The target is an HNH endonuclease from Pseudomonadota, or possibly one domain of it. Its binding site combines arginine-rich loops with a patch of largely nonpolar side chains at the start of a helix.

Target sequence: MPGTGRREDYRKNPDWLAAVGTIRQCVRCGSRIAVQIAHRNEGKGLALKNPDALTAALCLPCHTAIDNGNRFNLEFRRKEMDRAIVQTLEKLALAGLVKIDKQRLKELG

The starting binder is an antibody Fv: VH: QVQLVQSGAEVKKPGASVKVSCKASGYTFTDYQMHWVRQAPGQGLEWVGWIMIDDGAPFYAQKFRGRVTMTRDTSISTAYMELSRLRSDDTAVYYCARTEVDYEKGGNWLDPWGRGTLVTVSS VL: QAVLTQPPSVSGAPGQRVTISCTGSSSNIGDDNHVHWYQQLPGTAPKLLIYEDNKRPSGVPDRFSGSKSGTSASLAITGLQAEDEADYYCQSVDDKRNAMVFGGGTQLTVL

The predicted pose of the binder on its target:
Amino acid sequence: MPGTGRREDYRKNPDWLAAVGTIRQCVRCGSRIAVQIAHRNEGKGLALKNPDALTAALCLPCHTAIDNGNRFNLEFRRKEMDRAIVQTLEKLALAGLVKIDKQRLKELG
Amino acid sequence: QVQLVQSGAEVKKPGASVKVSCKASGYTFTDYQMHWVRQAPGQGLEWVGWIMIDDGAPFYAQKFRGRVTMTRDTSISTAYMELSRLRSDDTAVYYCARTEVDYEKGGNWLDPWGRGTLVTVSS
Amino acid sequence: QAVLTQPPSVSGAPGQRVTISCTGSSSNIGDDNHVHWYQQLPGTAPKLLIYEDNKRPSGVPDRFSGSKSGTSASLAITGLQAEDEADYYCQSVDDKRNAMVFGGGTQLTVL
């Protein structure tokens, strides 16, 4: 049964979403109001969702602004989403919710 | 000096609409959010919603969704709130109030406030 | 009704200490949300007095102080002065309502 189940595990990560859900302030504007988990919307794979690890803590207004094509050009919106994902990752790491698996690392080395 | 200068008092009949303006000066308008808060005569403060100034994306308190529209014109540093289908219980002073756009500090408290715009709705 | 509960009025003599309570619930103050306080002098707009529970903006004297514990917050005013006569409002964020929420206001009278 080698390898086939791991594709689903890589893209779906409810623990990652739960971790992002602990962030109380929008990483773009700092608001504590209506903070959501926002997926990256780089538009491929209509049958496949973007990975759960590519998510950010954004308030509804910031999330909407980044998703809507008419308020900013597409390249700016993608840059802003990627920046938000990076800032979210930093907060998760500082909170100890994302860590390097030291045992797995030793096995690879 | 940071200032928020609001438009003058309005008298409206039920069913009409009102559009209140809030002109900002003394700071970089697009760096901040603008909130709207109202106060009925002799009553407390009630949050109406906010707008992200840089992209114009609004978020409304549930009570006002469908009746309120918040916009801004960055070329003249002015925010707007329009409330439609007015009722007598919409009579209030409507304040604009600024908060900082900062993913660590912004969006949580209001400073400064405009002087308010009295909107009176009566038959 | 206001989401946060404040006493409708408090009073004190010049020089005395008064406190104003602000009681919320598990969806706002009790969900580790900060409390901010505003002073509204008669006929004027609210002015920020205390932010993030206990911080004073520049120009607010240290006789104004704030604290937060559990689902409640408190504003204390020491050395009460006549110009402190105003309405005071607490404010927080409510995670279930997805809203900024205020207390009902407290009218401070200086005797």
């Amino acid at each position: 049964m080698p390898g086939t189940g791991r594709r689903e595990d890589y893209r779906k990560n409810p623990d990652w979403l739960a971790a992002v859900g602990t962030i109380r302030q929008c990483v773009r504007c700092g608001s504590r109001i209506a903070v959501q988990i926002a997926h990256r919307n780089e538009g491929k794979g209509l049958a496949l969702k973007n990975p759960d690890a590519l998510t950010a803590a954004l308030c509804l207004p910031c999330h909407t602004a980044i998703d809507n094509g008419n308020r900013f050009n597409l390249e700016f919106r993608r840059k802003e989403m990627d920046r938000a994902i990076v800032q979210t990752l930093e907060k998760l790491a500082l909170a100890g919710l994302v860590k390097i698996d030291k045992q797995r690392l030793k096995e690879l080395g | 000096q940071v200032q928020l200068v609001q438009s003058g008092a309005e008298v409206k009949k039920p069913g009409a609409s009102v559009k209140v303006s809030c002109k900002a000066s003394g700071y970089t308008f697009t760096d901040y959010q603008m909130h709207w808060v109202r106060q009925a005569p002799g009553q407390g403060l009630e949050w109406v919603g906010w707008i992200m100034i840089d992209d114009g994306a609004p978020f409304y308190a549930q009570k006002f969704r469908g009746r309120v529209t918040m916009t801004r014109d960055t070329s003249i540093s002015t925010a707007y709130m329009e409330l439609s289908r007015l009722r007598s219980d919409d009579t209030a002073v409507y304040y604009c109030a600024r908060t900082e756009v900062d993913y660590e500090k912004g969006g949580n408290w209001l400073d400064p406030w405009g002087r308010g715009t009295l909107v009176t709705v009566s038959s | 009704q206001a989401v946060l509960t404040q006493p409708p009025s408090v009073s004190g003599a010049p020089g005395q200490r008064v406190t104003i309570s602000c009681t919320g619930s598990s969806s706002n103050i009790g969900d580790d949300n900060h409390v901010h306080w505003y002073q509204q002098l008669p006929g004027t707009a609210p002015k920020l007095l205390i932010y993030e529970d206990n911080k004073r903006p520049s120009g607010v004297p240290d006789r104004f102080s704030g604290s937060k514990s559990g689902t409640s917050a408190s504003l204390a005013i020491t050395g009460l002065q006549a110009e402190d006569e105003a309405d005071y409002y607490c404010q927080s964020v409510d995670d279930k309502r997805n809203a900024m929420v205020f207390g009902g206001g407290t009218q401070l009278t200086v005797l």

Numbering runs sequentially along each chain. Binder residues always carry VH or VL, and residues without a prefix belong to the target. All structures and changes in binding here are computed, not measured.

At the outset, CDR-H2 covers the patch around Pro61 and reaches Arg28, CDR-H3 lies along the loop around Cys29, and VL meets Arg24 and Arg32. Each design is built on, and compared with, the best so far, called the baseline.

## Design 1: VH 55 and 59

Do VH p.Asp55Glu and VH p.Phe59Leu improve affinity? VH Asp55 forms a salt bridge with Arg28 and touches Phe72, while VH Phe59 rests against Ile33, Ala34, Leu60 and Pro61.

Result: No, predicted affinity is steady, and the baseline stays. The glutamate keeps both contacts and adds Ala65, while the smaller leucine holds only Leu60 and Pro61. A gain may offset a loss, or neither may matter much.

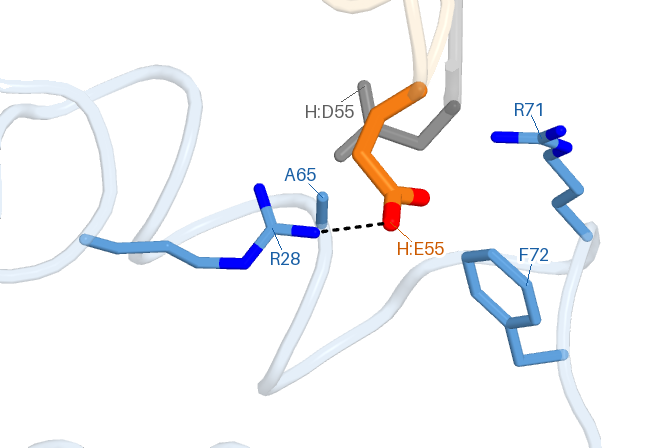
VH p.Asp55Glu near Arg28, Ala65 and Phe72, with the old side chain gray, the new one orange and target residues blue. In every panel, a dashed line is a polar contact in that particular model; the description keeps to bonds found in a majority of the models.

## Design 2: VH 55 and 57

Do VH p.Asp55Ala and VH p.Ala57Val improve complementarity at the interface? The aspartate contacts Arg28 and Phe72, and VH Ala57 sits on Pro61.

Result: Yes, predicted binding improves, and this becomes the baseline. VH Ala55 gives up the salt bridge but keeps Phe72, and VH Val57 reaches Thr64 as well as Pro61. Nearby, VH Met52 trades Cys29 for Pro61. Fuller nonpolar coverage of the helix may outweigh the lost charge pair, though neither mutation is tested alone.

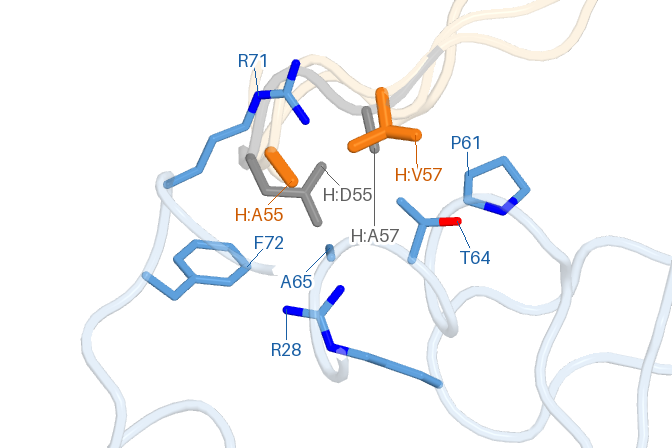
VH p.Asp55Ala and VH p.Ala57Val with Arg28, Pro61, Thr64 and Phe72.

## Design 3: VH 54 and 103

How would VH p.Asp54Tyr and VH p.Tyr103Gln change engagement with the target? VH Asp54 pairs with Arg28. In this baseline, VH Tyr103 lies against Cys29 and Gly30 and hydrogen-bonds to the Cys29 backbone.

Result: They weaken modelled engagement. VH Tyr54 touches Phe72 in place of the salt bridge, and VH Gln103 finds no lasting contact. Either could loosen the hold on the loop carrying Arg28.

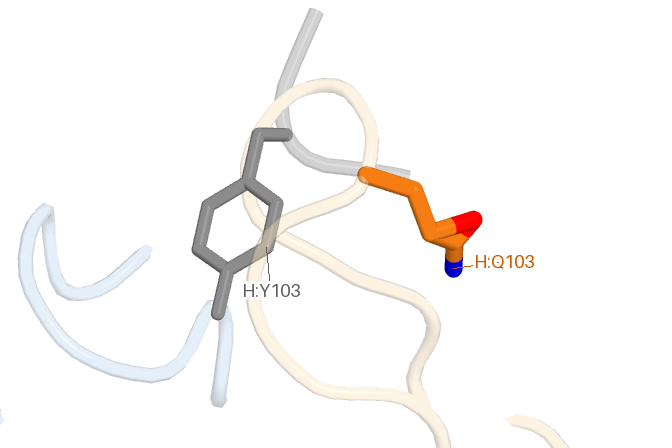
VH p.Tyr103Gln, with the old binder overlaid on the new pose and no target residue near enough to draw.

## Design 4: VH 55 and 102

Should we expect VH p.Ala55Gln and VH p.Asp102Ala to boost binding? VH Ala55 touches Phe72, and the backbone of VH Asp102 hydrogen-bonds to Gln25.

Result: No, a decline is predicted. The glutamine meets Ala65 and Phe76 instead of Phe72, while VH Ala102 only grazes Cys29 and Gly30. The Gln25 bond disappears although it uses the binder's backbone, so the aspartate may help shape CDR-H3.

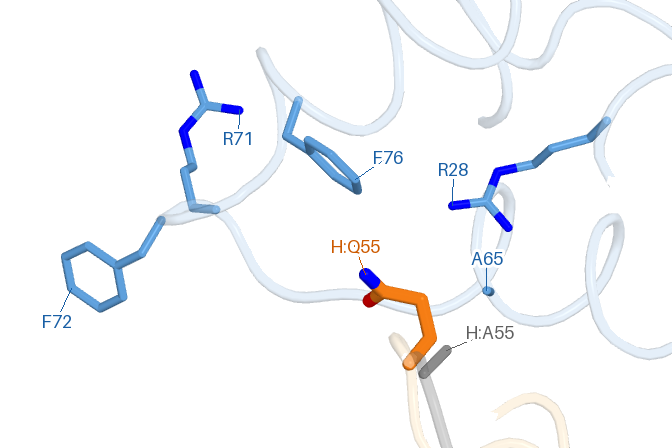
VH p.Ala55Gln among Ala65, Phe72 and Phe76.

## Design 5: VH 106 and VL 32

What's the binding verdict on VH p.Gly106Ser and VL p.Asp32Trp? Both original residues hydrogen-bond to Arg32 through their backbones.

Result: Unfavorable, with weaker predicted binding. The serine loses its bond, merely brushing Gln25 and Arg32. The tryptophan keeps its own and leans on Arg24, but VL Asp31 loses its salt bridge to Arg24 and VL Asn33 its hydrogen bond to Arg32. Added bulk probably disturbs this polar network.

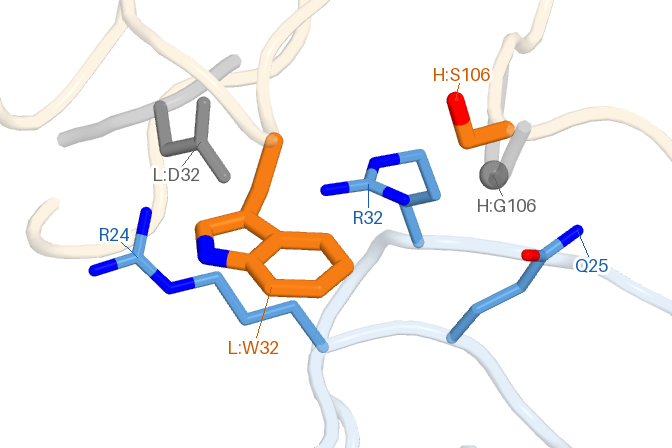
VH p.Gly106Ser and VL p.Asp32Trp beside Arg24, Gln25 and Arg32.

## Design 6: VH 56 and 59

Is affinity improved by VH p.Gly56Leu and VH p.Phe59Asn? The glycine has no stable target contact, while the phenylalanine spans Ile33, Ala34, Leu60 and Pro61.

Result: No, predicted affinity drops. The leucine skims Arg71, and the asparagine scarcely reaches Ile33, Ala34 and Pro61. A small polar amide is probably a poor cover for this greasy patch, and a new backbone hydrogen bond from VH Gly107 to Gln25 does not rescue the design.

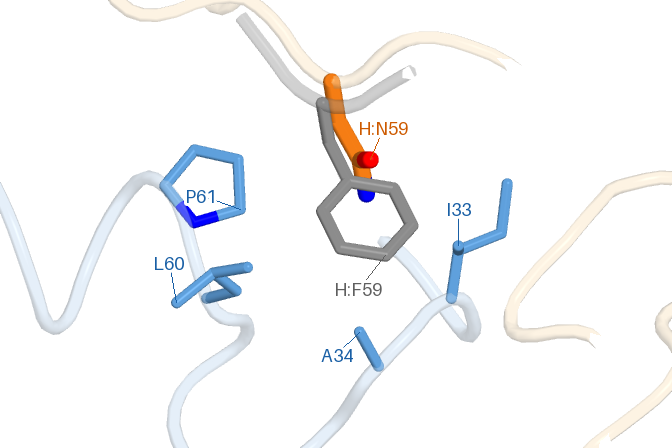
VH p.Phe59Asn facing Ile33, Ala34, Leu60 and Pro61.

## Design 7: VH 56 and 106

Do VH p.Gly56Tyr and VH p.Gly106Gln make the surfaces fit better? Of these glycines, only VH Gly106 holds the target, through its backbone bond to Arg32.

Result: No, computed binding worsens. The tyrosine rests on Arg71 and the glutamine on Gln25, but the Arg32 bond goes and VH Phe59 slips off Pro61. Glycine permits backbone shapes that other residues resist, which may matter more here than added contact.

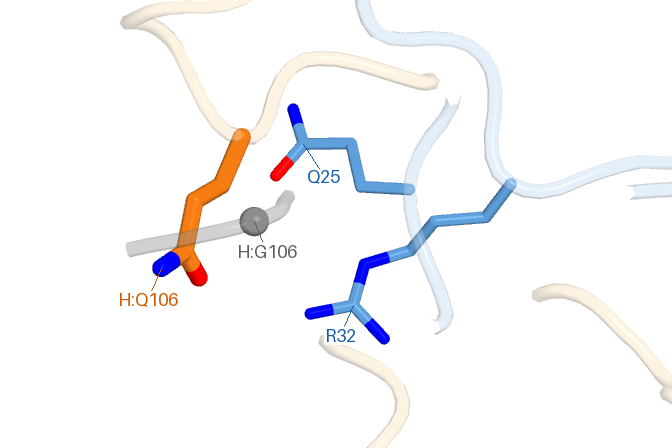
VH p.Gly106Gln next to Gln25 and Arg32.

## Design 8: VH 59 and 106

What would VH p.Phe59Met and VH p.Gly106Tyr do to engagement? The phenylalanine covers the patch around Ile33 and Leu60, and the glycine bonds to Arg32.

Result: They greatly weaken predicted engagement. Methionine reaches the same residues as the ring it replaces. The tyrosine lies against Gln25 without the Arg32 bond, and framework residue VH Trp47 loses Ile33. A bulky ring in CDR-H3 may displace the binder, though the methionine could share responsibility.

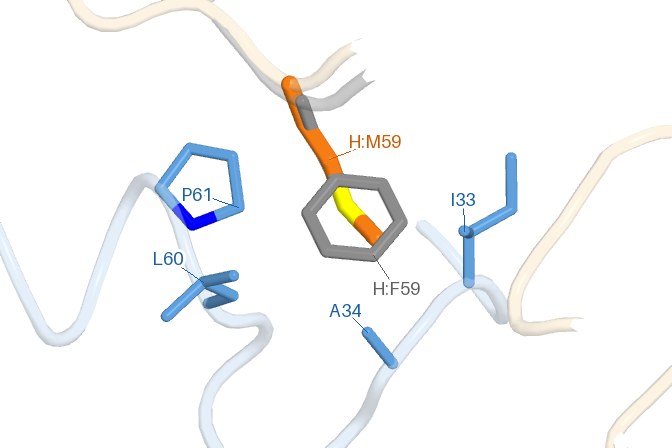
VH p.Phe59Met against Ile33, Ala34, Leu60 and Pro61.

## Design 9: VH 103 and VL 31

Is a boost likely from VH p.Tyr103Pro and VL p.Asp31Glu? The tyrosine touches Cys29 and Gly30, bonding to the Cys29 backbone, and the aspartate forms a salt bridge with Arg24.

Result: No, expect no change in binding, so neither is kept. Proline loses the hydrogen bond but settles against Val27, Arg28 and Cys29, which may compensate. Glutamate preserves the charge and the bridge to Arg24.

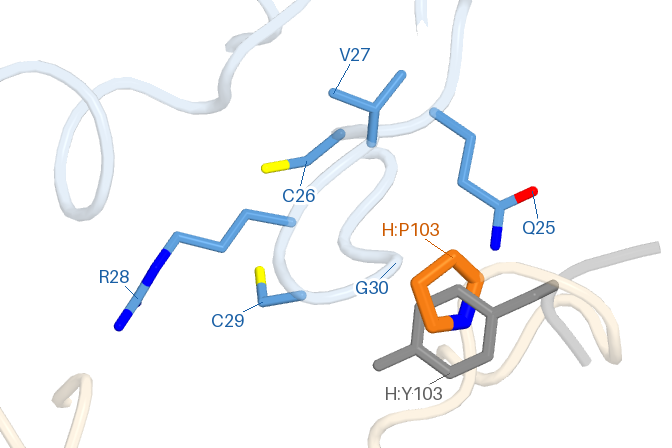
VH p.Tyr103Pro along the target stretch from Gln25 to Gly30.

## Design 10: VL 33 and 100

What's the verdict on VL p.Asn33Asp and VL p.Met100Val? The asparagine hydrogen-bonds to Arg32, and the methionine makes only glancing contact with Ile33.

Result: Indifferent, with no real change in predicted binding, and the baseline stands. The aspartate forms salt bridges with Arg24 and Arg32, while the valine remains marginal at Ile33. The new charge pairs may only repay the cost of shedding water.

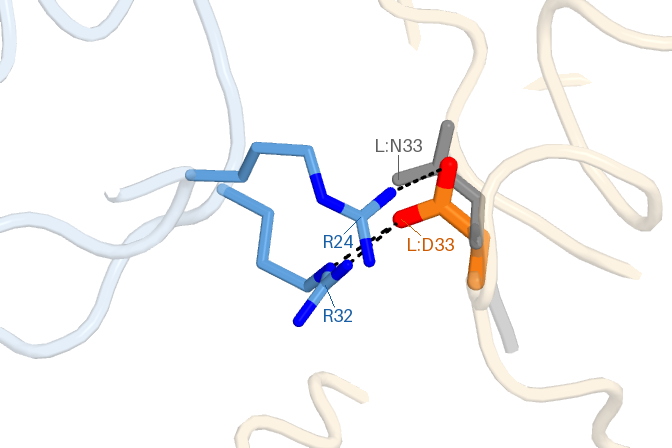
VL p.Asn33Asp with Arg24 and Arg32.

## Design 11: VH 106 and VL 31

Does affinity rise with VH p.Gly106Leu and VL p.Asp31Tyr? The glycine's backbone holds Arg32, and the aspartate pairs with Arg24.

Result: No, modelled affinity falls. The leucine hardly meets Gln25 and Arg32. The tyrosine replaces the salt bridge with packing and a backbone hydrogen bond to Arg24, and the backbone of VH Lys105 picks up Gln25. These contacts seem to be worth less than the arginine interactions they replace.

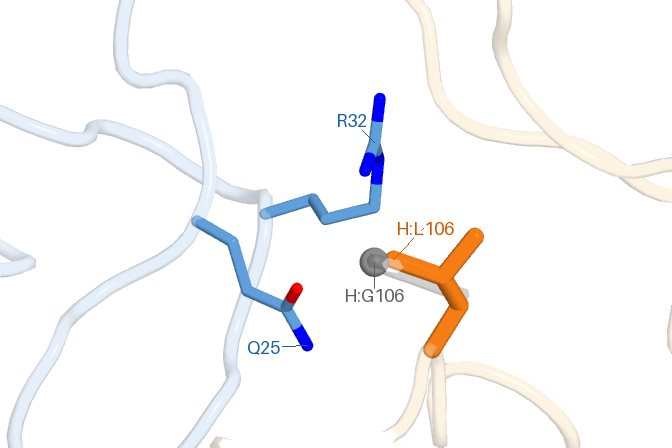
VH p.Gly106Leu near Gln25 and Arg32.

## Design 12: VH 52 and 56

Do VH p.Met52Trp and VH p.Gly56Tyr improve complementarity? The methionine lies on Pro61 and Cys62, while the glycine has no steady partner.

Result: No, predicted binding is much worse. The tryptophan adds Arg28 and Ala65 to the methionine's contacts, and the tyrosine meets Arg71, but VH Asp54 loses its salt bridge to Arg28. The large indole plausibly crowds that arginine away from its partner.

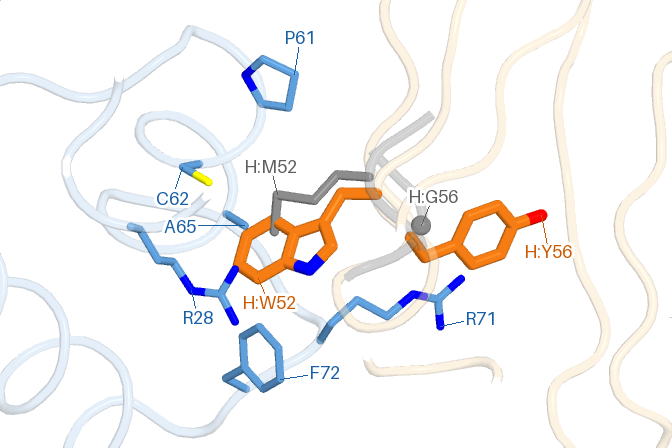
VH p.Met52Trp and VH p.Gly56Tyr amid Arg28, Pro61, Cys62, Ala65 and Arg71.

## Design 13: VH 59 and 106

How would engagement respond to VH p.Phe59Leu and VH p.Gly106His? The phenylalanine contacts Ile33, Ala34, Leu60 and Pro61, and the glycine bonds to Arg32.

Result: Computed engagement weakens. Leucine only skims that patch, and histidine grazes Gln25 with no bond to Arg32. Since the same leucine is tolerated alongside a different mutation in design 1, the histidine is the likelier cause.

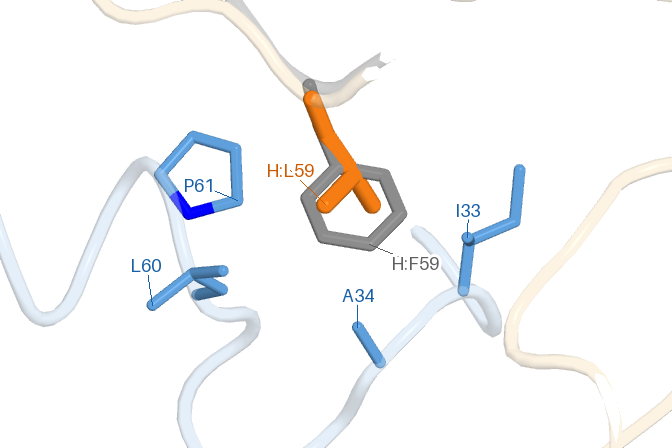
VH p.Phe59Leu opposite Ile33, Ala34, Leu60 and Pro61.

## Design 14: VH 55 and 106

Should VH p.Ala55Asp and VH p.Gly106Asp boost binding? The first restores the starting residue where alanine touches Phe72, and the second replaces the glycine bonded to Arg32.

Result: No, expect a decline. VH Asp55 regains the Arg28 bridge, touches Ala65 and Phe72, and bonds to Arg71 through its backbone. VH Asp106 makes only faint contact with Gln25 and Arg32, despite its negative charge. VH Met52 leaves Pro61 and Cys62 for Cys29, while VH Trp50 gains Ile33 and VH Lys105 bonds to Gln25. The lost Arg32 bond and helix contacts may outweigh the gains.

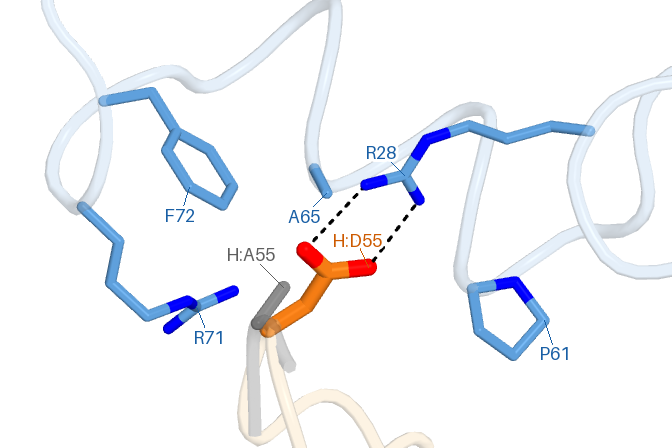
VH p.Ala55Asp with Arg28, Ala65, Arg71 and Phe72.

## Design 15: VH 52 and VL 32

What's the binding verdict on VH p.Met52Leu and VL p.Asp32Thr? The methionine contacts Pro61 and Cys62, and the aspartate's backbone bonds to Arg32.

Result: Favorable, with stronger predicted binding, and both join the baseline. Leucine holds Cys29 along with Pro61 and Cys62, and threonine preserves the backbone bond. VL Asp95 switches its salt bridge from Arg24 to Arg32, and VL Asn98 gains a hydrogen bond to the Ala34 backbone. Meanwhile, VL Asp31 loses its bridge to Arg24 and VL Asn33 its bond to Arg32. The benefit could come from leucine's compact fit, the VL rearrangement, or both.

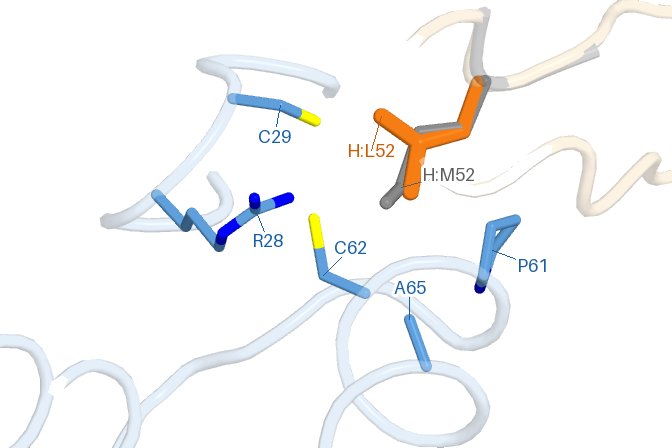
VH p.Met52Leu beside Cys29, Pro61 and Cys62.

## Design 16: VH 54 and 59

Can VH p.Asp54Ser and VH p.Phe59Leu improve affinity? The aspartate bridges to Arg28, and the phenylalanine still covers the patch around Ile33 and Leu60.

Result: No, predicted affinity drops. Serine offers a backbone bond to Arg71 in place of the bridge, and leucine sits loosely on the patch. VH Gln33 and VH Tyr103 gain bonds to the target backbone, but VH Asn108 loses Ser31 and its bond to Arg32, and VL Asp95 loses its bridge. A looser grip on Arg28 and Arg32 probably contributes.

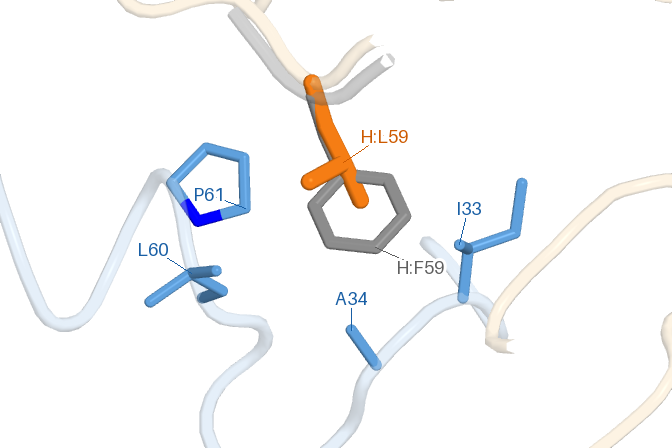
VH p.Phe59Leu alongside Ile33, Ala34, Leu60 and Pro61.

## Design 17: VH 54 and VL 98

Do VH p.Asp54Trp and VL p.Asn98Thr give a better fit? The aspartate pairs with Arg28, while the asparagine touches Ala34 and bonds to its backbone.

Result: No, modelled binding worsens. Tryptophan spreads across Arg28, Cys62, Ala65, Phe72 and Phe76, and threonine touches Ala34 without the hydrogen bond. Broad packing apparently cannot replace the lost polar interactions.

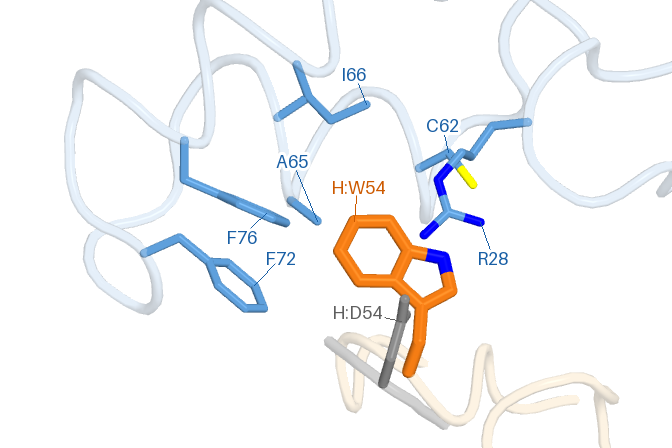
VH p.Asp54Trp among Arg28, Cys62, Ala65, Phe72 and Phe76.

## What this target wants

The best overall is design 15, predicted to bind far better than the start. It carries VH p.Met52Leu, VH p.Asp55Ala, VH p.Ala57Val and VL p.Asp32Thr.

Final sequence: VH: QVQLVQSGAEVKKPGASVKVSCKASGYTFTDYQMHWVRQAPGQGLEWVGWILIDAGVPFYAQKFRGRVTMTRDTSISTAYMELSRLRSDDTAVYYCARTEVDYEKGGNWLDPWGRGTLVTVSS VL: QAVLTQPPSVSGAPGQRVTISCTGSSSNIGDTNHVHWYQQLPGTAPKLLIYEDNKRPSGVPDRFSGSKSGTSASLAITGLQAEDEADYYCQSVDDKRNAMVFGGGTQLTVL

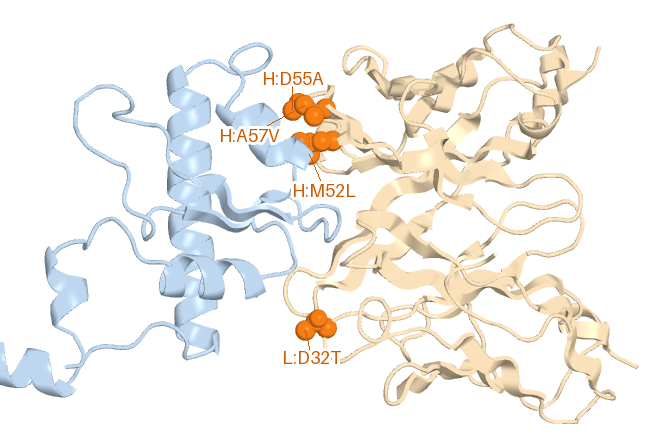
The final complex, with the target pale blue, the binder pale orange and side chains that differ from the start as orange spheres.

The predictions favor nonpolar coverage of Ile33 and the Pro61 patch: aromatic VH Trp47, VH Trp50 and VH Phe59, compact VH Leu52 and VH Val57, and small VH Ala55 beside Phe72. Around that core, they favor acidic VH Asp54 against Arg28, with VH Asp102, VH Tyr103 and VH Asn108 hydrogen-bonding along the target loop. VL Thr32 and VL Asp95 hold Arg32, and VL Asn98 bonds to Ala34.

Because the mutations come in pairs, lessons about single positions are inferences. Still, the predictions favor keeping VH Gly106, since every design replacing it fares worse, as does every design losing the VH Asp54 salt bridge. They also argue against a bulky ring at VH 52, large side chains at VH 56 and a small polar one at VH 59.